We began with a small designed protein of 89 residues, set against UPF0102 protein KDL29_10530, a bacterial protein. The poses and the changes in binding alike came from a structure prediction model, and nothing was measured in the lab.

The target's sequence was: MGSKDFGGLGEELAARLMESQGMEILERNLHIGKLGELDIVALDGETLVFCEVKCKHSNQELGGFHAINFGKQQQVKRLAGAFLVGFEGEFRYCRFDAVEVVVDIEGKAEPVVNQLKDAWR

The starting design, our first parent sequence, was: QREFSVPLGADGGTVFELELTEDNTLILYIYDYDDDDEDDDDFDYPPDPDNDDEGTITVKVDKKRLRRILLVLYRLFPNPELKELIDAL

Co-folded model of the target and the binder:
């Protein structure tokens, strides 16, 4: 399994989790010009949710959700700003979620999906 | 006729500016600038509002939607000028 397939698995699992929680997935891997890419954009009621997904193997050091550095947090905020100005649907709030997907290096166990809602401002 | 331009911030050479035109068009300018003093002035000029390819998001808004967008933008980019605009709506 190549590294691009690995990241795609993580995002698919995150999207399934978010849908199971009642969110409507609006975008995946959305590129906004030079600003970069939003991993998952969803609507949770009247809240636009910008979710960043980190996928790693079980043999890697688990840094948890604080591994999304400040620079990445700011980039995602800029991307969110660009998205919400052009978004034609209804919303009143936005938030930033983080999902960490840990895939068993041996393939023996199911992936573990950890979510932190409202992970940064 | 009134125009507002509220800078939202700059990071890594990318500039975010928000403009509300007198005809209730909200324009978000997103552009790069080069601080290395190149000879070509094209690097330092703002985006053309008629060109949607890069760095400009243009939307026509009513007052209710405008307030909602601005409140969320204020949470993302706290800015006293933006708060003043919101309070004036």
């Amino acid at each position: 399994m190549g590294s691009k397939d690995f990241g795609g698995l993580g995002e698919e699992l995150a999207a399934r989790l978010m849908e199971s929680q009642g969110m409507e997935i609006l975008e995946r891997n959305l590129h906004i010009g030079k600003l970069g890419e939003l991993d998952i954009v969803a609507l949770d009621g009247e809240t636009l949710v910008f979710c960043e997904v980190k996928c790693k193997h079980s043999n890697q050091e688990l840094g948890g959700f604080h591994a999304i550095n400040f620079g990445k947090q700011q980039q995602v905020k800029r991307l969110a700003g660009a998205f919400l100005v052009g978004f034609e649907g209804e919303f009143r709030y936005c938030r930033f979620d983080a999902v960490e997907v840990v895939v068993d290096i041996e393939g023996k166990a199911e992936p573990v999906v950890n979510q932190l809602k409202d992970a940064w401002r | 006729q009134r125009e507002f331009s509220v800078p939202l911030g700059a990071d890594g050479g990318t500039v975010f500016e928000l403009e509300l035109t007198e005809d209730n068009t909200l324009i978000l300018y997103i552009y790069d600038y080069d601080d290395d003093d190149e000879d070509d002035d094209d690097f330092d000029y703002p985006p053309d509002p008629d060109n949607d390819d890069e760095g400009t998001i243009t939307v026509k808004v009513d007052k209710k939607r405008l307030r909602r967008i601005l409140l969320v933008l204020y949470r993302l980019f706290p800015n006293p000028e933006l708060k003043e605009l919101i309070d004036a709506l």

In the starting model, the binder laid a strand surface and its first helix against the target. The target offered a helix running from about Phe70 to Gly86, the loop after it through Arg92, and strand residues on either side. The binder's strands brought Leu28, Ile57 and Val59 to the target's Ala82 and Val85, while Phe16 and Ile30 reached its Leu35. On the binder's helix, Val72, Leu73 and Leu76 made the greasy contacts, and Arg65 and Arg68 held the loop. Two acidic binder residues, Asp11 and Glu54, formed salt bridges with the target's Arg78 and Lys34.

The first variant carried two substitutions on neighboring strands of the binder, Phe16→Tyr and Val59→Ile. Together they were computed to be unfavorable, so the parent sequence stayed as it was. Phe16 had rested on the target's Leu35 and Arg78. Tyr16 kept both contacts and added a hydrogen bond to Arg78, while Ile59 still touched Val85 as Val59 had. On paper nothing was lost, so the contacts did not explain the result, and the pair could not be separated.

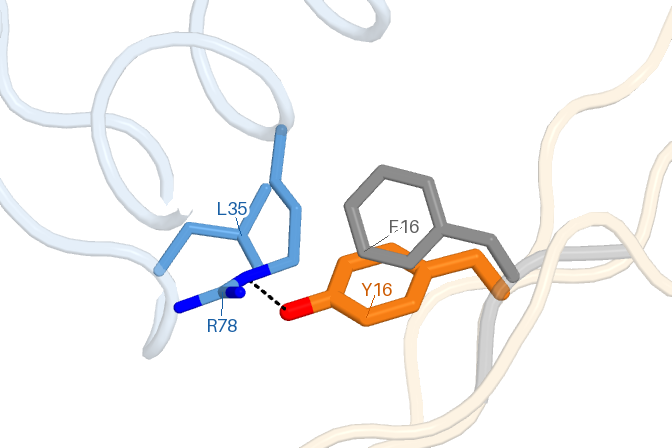
Phe16→Tyr on the binder, with the old side chain in gray, the new one in orange, and the target's Leu35 and Arg78 in blue. Only one of the repeated predictions is pictured each time, with dashes for its possible hydrogen bonds; some don't hold up in repeat predictions, and the text doesn't count them.

Next came a single substitution in the middle of the binder's first helix, Leu73→Lys. The modelled interaction got much weaker, and the parent sequence was kept. Leu73 had sat against the target's Gly81, Leu84 and Val85, a largely nonpolar patch. With Lys73, the model could not settle on a dependable placement for the residue. The likely reason is that a charged side chain was a poor match for a greasy surface.

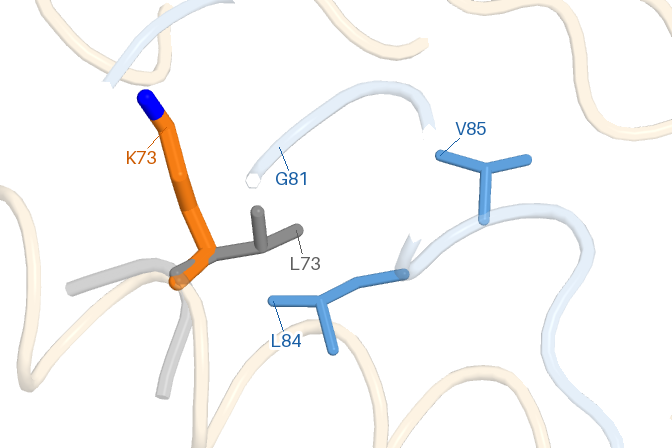
Leu73→Lys on the binder's first helix, shown with the target's Gly81, Leu84 and Val85.

Another variant changed two residues on the binder's third strand, Leu28→Gln and Asp32→Gln. There was essentially no change in the modelled interaction, and the parent sequence stayed. Gln28 still lay against the target's Ala82 and Val85, as Leu28 had, and its side chain also hydrogen-bonded to the backbone of Ala82. Asp32 had made only marginal contact with the target's Lys34, whereas Gln32 rested on it more fully. Nearby packing was reshuffled, with Leu73 losing its touch on Val85. Perhaps the new polar contacts roughly paid for the lost greasy ones.

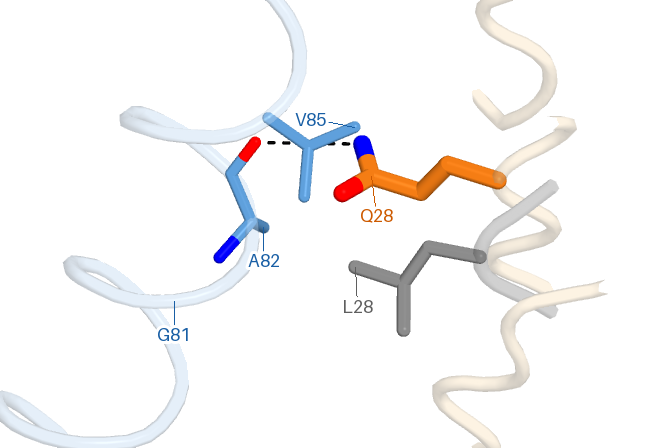
Leu28→Gln on the binder's third strand, shown with the target's Gly81, Ala82 and Val85.

The variant after that put a side chain where there had been none: Gly55→Tyr, on the binder's fourth strand. It was computed to be favorable, and it became the new parent sequence. Gly55 had no steady contact with the target. Tyr55 lay on the target's Ile32 and Gly33, and Arg65 of the binder moved its hydrogen bond from the backbone of Gly89 to that of Val85. Since this was the only substitution, the gain belonged to it, probably because a broad aromatic ring covered surface that glycine had left bare.

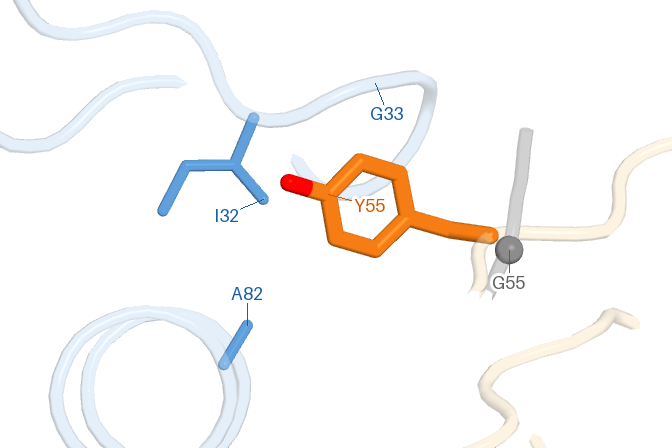
Gly55→Tyr on the binder's fourth strand, shown with the target's Ile32, Gly33 and Ala82.

Phe16 came up again, this time as Phe16→Met, paired with Lys64→Arg at the start of the binder's first helix. With both in place the modelled interaction got stronger, and the pair was carried forward. Met16 kept the contact with the target's Arg78 that Phe16 had made. Neither Lys64 nor Arg64 showed a steady contact here, and Ile57 lost its touch on Ala82. The listed contacts therefore did not account for the gain, nor did they say which substitution earned it.

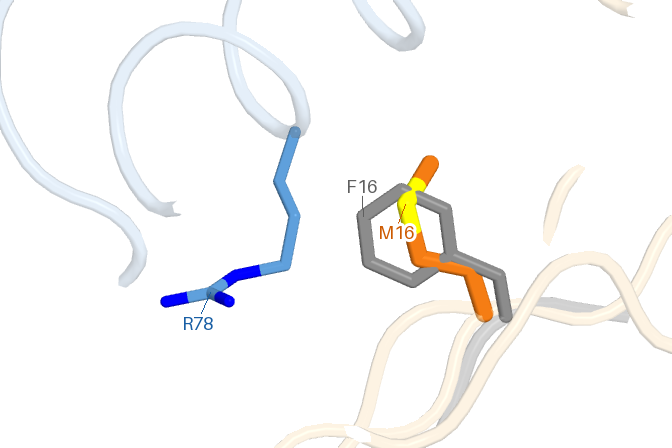
Phe16→Met on the binder's second strand, shown with the target's Arg78.

Then two more residues were changed: Leu76→Met, near the end of the binder's first helix, and Leu85→Ile, on its second helix. The modelled interaction got stronger again, and this variant became the parent sequence. Leu76 had touched the target's Cys94 and Phe96. Met76 kept Cys94, gave up Phe96, and reached Lys77, Ala80 and Leu84, while its backbone held the same hydrogen bond to Lys77. Asp11 also regained its salt bridge with Arg78. Position 85 touched nothing on the target before or after. The long, flexible methionine plausibly helped by spreading over more of the target's helix, though the pair was never split.

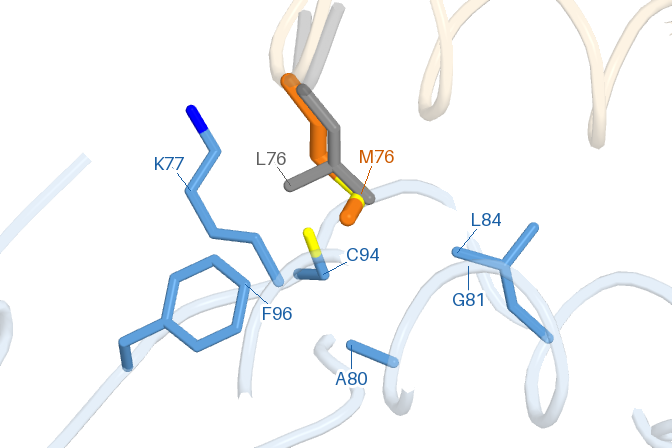
Leu76→Met on the binder's first helix, shown with the target's Lys77, Ala80, Gly81, Leu84, Cys94 and Phe96.

Val59→Gln, on the fourth strand, and Ile69→Tyr, on the first helix, were tried together. The combination was computed to be unfavorable, and the parent sequence was retained. Val59 had packed against the target's Val85; Gln59 instead hydrogen-bonded to that residue's backbone. Ile69 had also touched Val85, and Tyr69 added Leu84, Phe91 and a hydrogen bond to the backbone of Phe87. Elsewhere, Tyr55 lost Leu35, and Arg64 lost a salt bridge with Glu90 that the parent sequence had by then. Those losses may have outweighed the new contacts, but the two substitutions could not be told apart.

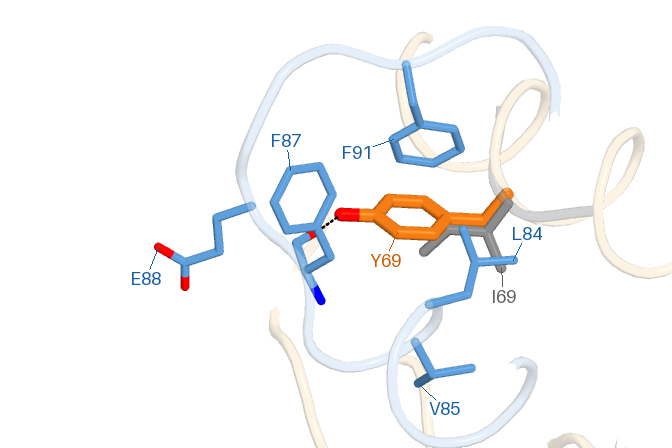
Ile69→Tyr on the binder's first helix, shown with the target's Leu84, Val85, Phe87, Glu88 and Phe91.

Two positions already altered were altered again: Met16→Glu and Tyr55→Trp. The modelled interaction got much weaker, and neither substitution was kept. Glu16 stayed against the target's Arg78, as Met16 had been, yet no salt bridge appeared despite the opposite charges. Tyr55 had by now covered the target's Ile32, Gly33, Leu35 and Ala82, and Trp55 held only Gly33. That shrunken contact fits the drop, and suggests that a bigger ring was not automatically a better one, but the blame could not be divided.

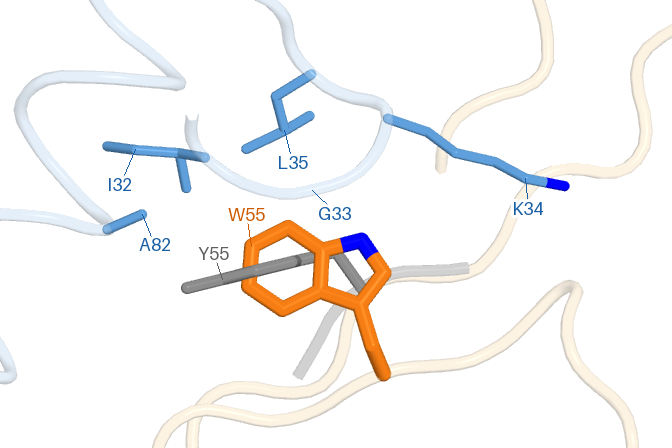
Tyr55→Trp on the binder's fourth strand, shown with the target's Ile32, Gly33, Lys34, Leu35 and Ala82.

The next pair was Gly9→Asp, on the binder's first strand, and Asp32→Gln, on the third. Its modelled interaction was about the same as before, so the parent sequence did not change. Gly9 had touched nothing; Asp9 formed a salt bridge with the target's Arg78. At the same time Asp11 lost its own salt bridge with Arg78 and its contact with Gln74. One acid seems simply to have taken over from the other. Position 32 had no steady contact with either residue.

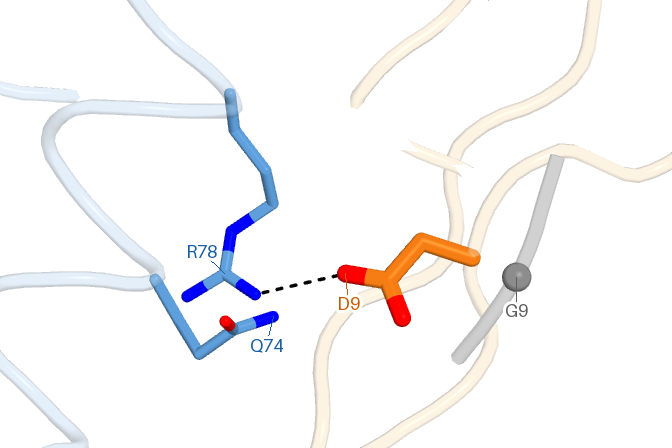
Gly9→Asp on the binder's first strand, shown with the target's Gln74 and Arg78.

Gly9→Asp returned with a different partner, Ile57→Val on the fourth strand. Again the modelled interaction hardly moved, and the parent sequence stood. Asp9 took the salt bridge with Arg78 and Asp11 gave it up, as before. Ile57 had packed on the target's Val85, and the slightly smaller Val57 touched both Val85 and Ala82. Both are compact, greasy side chains, which may be why the swap mattered so little.

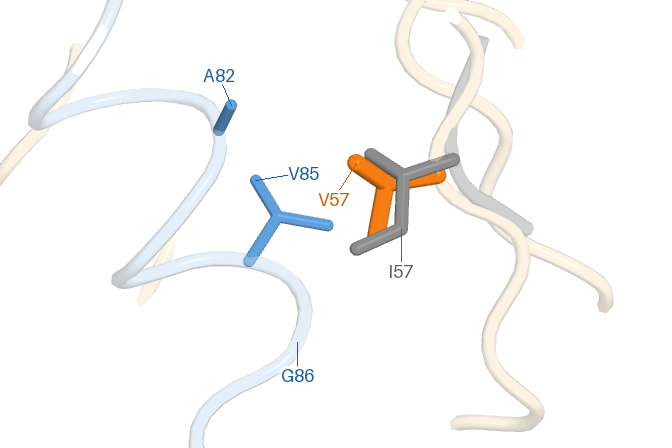
Ile57→Val on the binder's fourth strand, shown with the target's Ala82, Val85 and Gly86.

A lone substitution followed at a helix position we had already visited, Leu73→Ala. The modelled interaction got much weaker, and leucine stayed. Leu73 had packed on the target's Leu84; Ala73 had no steady contact at all. Other contacts went too, among them the Asp11 salt bridge with Arg78 and the touch of Met76 on Lys77. Alanine is nonpolar but probably too short to fill the space. Set beside the lysine result, this suggested the position needed both bulk and greasiness.

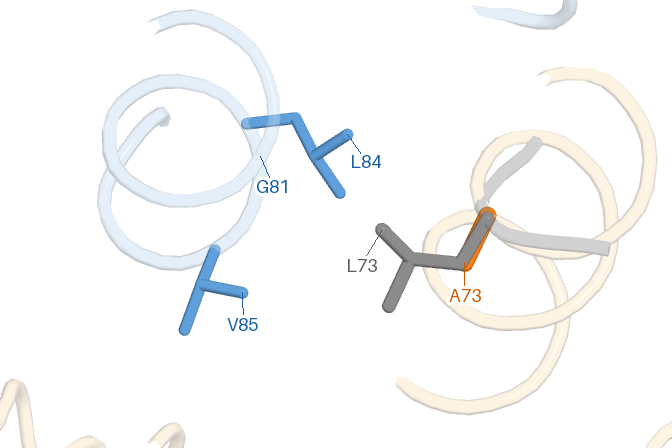
Leu73→Ala on the binder's first helix, shown with the target's Gly81, Leu84 and Val85.

Asp32→Gln and Ile57→Val were then combined. The result was computed to be neither favorable nor unfavorable to any real degree, and the parent sequence was kept. Neither Asp32 nor Gln32 held a steady contact with the target. Val57 again touched Ala82 as well as the Val85 that Ile57 had packed on. An even trade of one small greasy residue for another would fit.

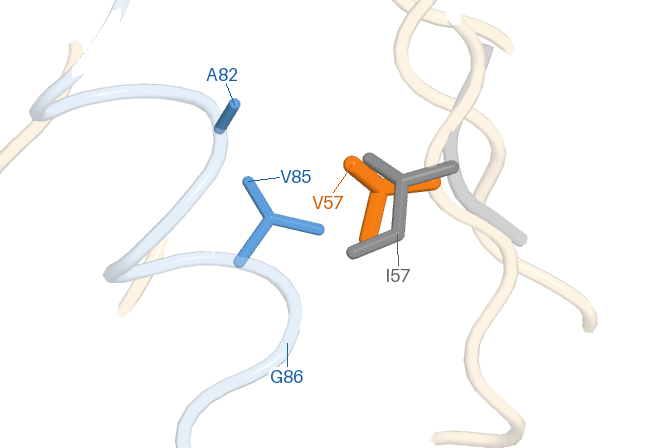
Ile57→Val on the binder's fourth strand, shown with the target's Ala82, Val85 and Gly86.

Gly9→Asp was next joined by Asp40→Glu, in a loop of the binder. The modelled interaction stayed level, and so did the parent sequence. Asp9 once more picked up the salt bridge with Arg78 while Asp11 dropped it, and Val59 lost its contact with Val85. Position 40 was away from the target with either residue, and aspartate and glutamate carry the same charge, so little was to be expected from it.

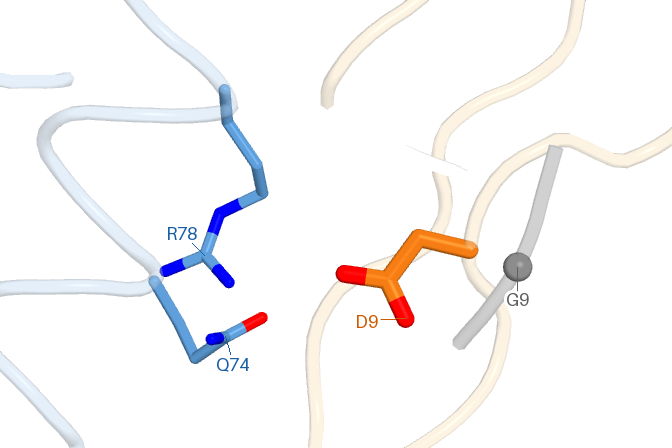
Gly9→Asp on the binder's first strand, shown with the target's Gln74 and Arg78.

One variant changed only the loop just past the first helix, by Phe77→Asp. It was computed to be unfavorable, and phenylalanine was kept. The binder's Phe77 had lain on the target's Lys77, whereas Asp77 made no steady contact. Opposite charges might have suggested a salt bridge, but none formed. The likely cost was the loss of the large ring's packing.

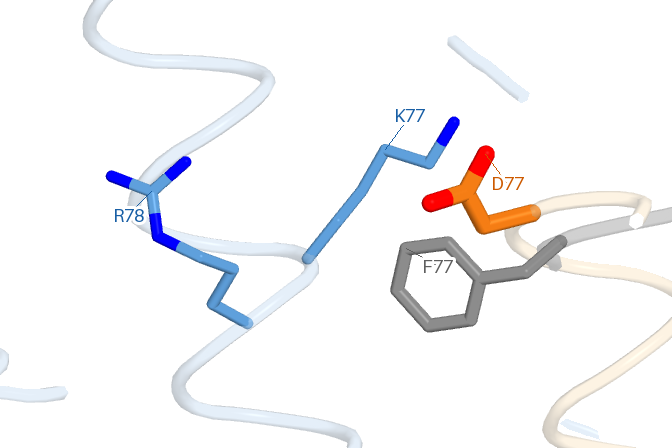
Phe77→Asp in the binder's loop after the first helix, shown with the target's Lys77 and Arg78.

On the first helix, Arg65→Met was also tried alone. The modelled interaction got much weaker, and arginine stayed in the parent sequence. Arg65 had hydrogen-bonded to the backbone of the target's Val85 and packed on Glu88. Met65 had no steady contact. Methionine has neither a positive charge to suit Glu88 nor the means to replace that side-chain hydrogen bond, which is probably why the loss was large.

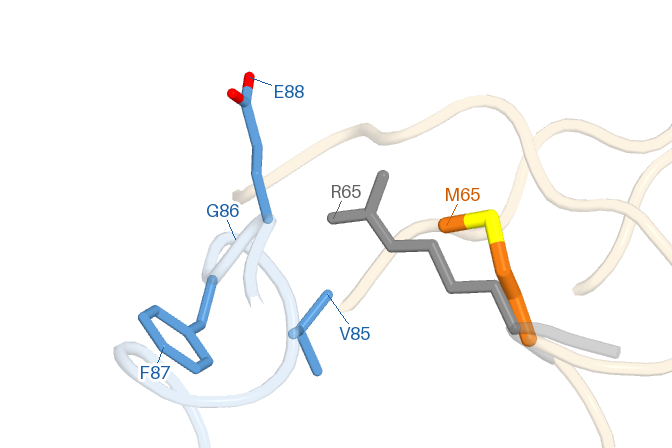
Arg65→Met on the binder's first helix, shown with the target's Val85, Gly86, Phe87 and Glu88.

Gly9→Asp appeared with Lys63→Arg, at the start of the first helix. The modelled interaction was practically unchanged, and the parent sequence was too. Asp9 gained the salt bridge with Arg78, and Asp11 lost it. Position 63 had no steady contact as lysine or arginine, and both are positively charged. The exchange of one acid for another again looked like a wash.

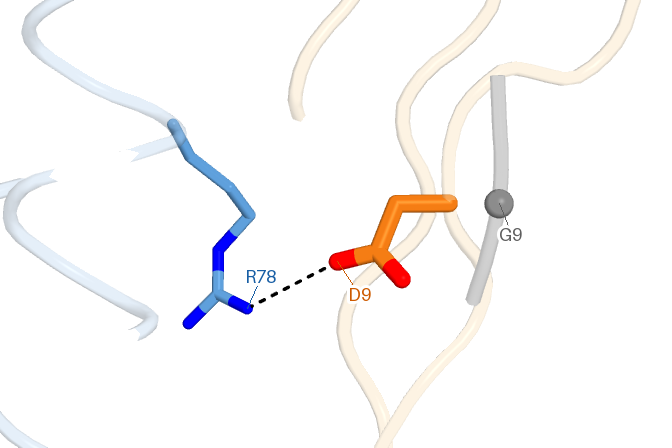
Gly9→Asp on the binder's first strand, shown with the target's Arg78.

Val15→Tyr, on the second strand, was paired with Asp32→Gln on the third. This too left the modelled interaction about where it was, and the parent sequence was not replaced. Neither Val15 nor Tyr15 held a steady contact with the target, so even a large ring had nothing to work on there. Gln32 did touch Leu35, where Asp32 had touched nothing, but that single contact brought no clear gain.

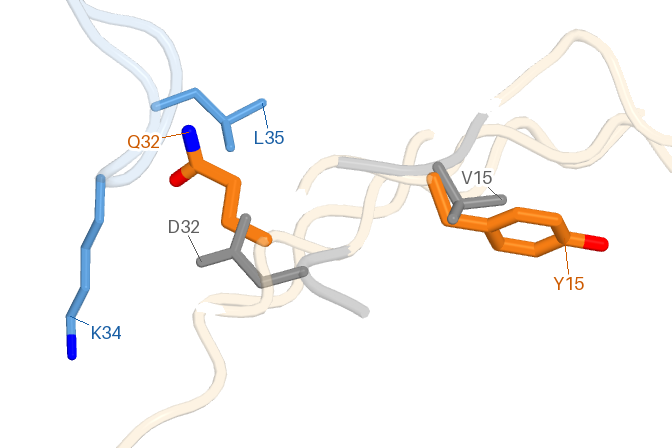
Val15→Tyr and Asp32→Gln on the binder, shown with the target's Lys34 and Leu35.

That left the parent sequence with Met16, Tyr55, Arg64, Met76 and Ile85 as the best of the series, and its predicted interaction was far stronger than that of the starting design: QREFSVPLGADGGTVMELELTEDNTLILYIYDYDDDDEDDDDFDYPPDPDNDDEYTITVKVDKRRLRRILLVLYRMFPNPELKEIIDAL

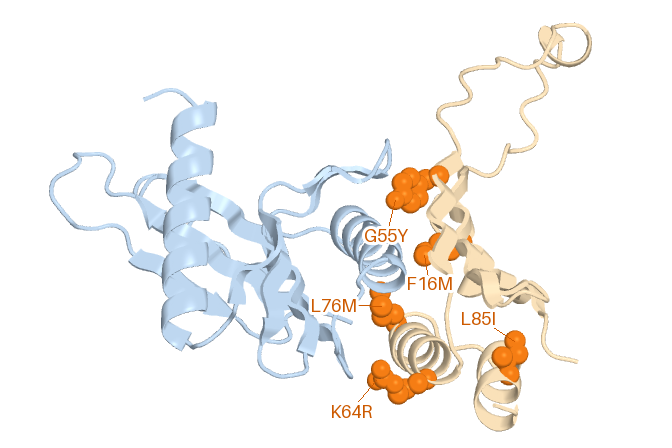
The whole complex, with the target in pale blue, the binder in pale orange, and the side chains that differ from the starting design as orange spheres.

So what did this target want from a binder, as far as the predictions went? Above all, they favored a bulky, greasy side chain at position 73 of the binder's first helix, facing the target's Leu84. Leucine served, while lysine and alanine each cost a great deal on their own. They favored arginine at 65, where it could bond to the target's loop backbone and sit by Glu88; methionine could not stand in. They favored an aromatic residue at 77, over the target's Lys77, rather than aspartate.

On the strands, tyrosine at 55 was a clear predicted gain over glycine, covering the patch around Ile32 and Gly33. Tryptophan there looked risky, though it was tried only alongside Met16→Glu. Methionine at 16 and 76 came in with winning pairs, so their separate shares remained open. At 57, valine and isoleucine seemed interchangeable. Valine at 59 was best left alone, with the caution that its replacements were never tested singly.

One acid near Arg78 seemed to be enough: whenever Asp9 arrived, Asp11 let go, and nothing was gained. Likewise, Asp32→Gln never moved the prediction clearly in any pairing. The predictions favored spending changes where a side chain could cover bare target surface, keeping charge out of the greasy patch around Leu84, and not counting a new hydrogen bond or salt bridge as a gain until the contacts lost elsewhere had been checked.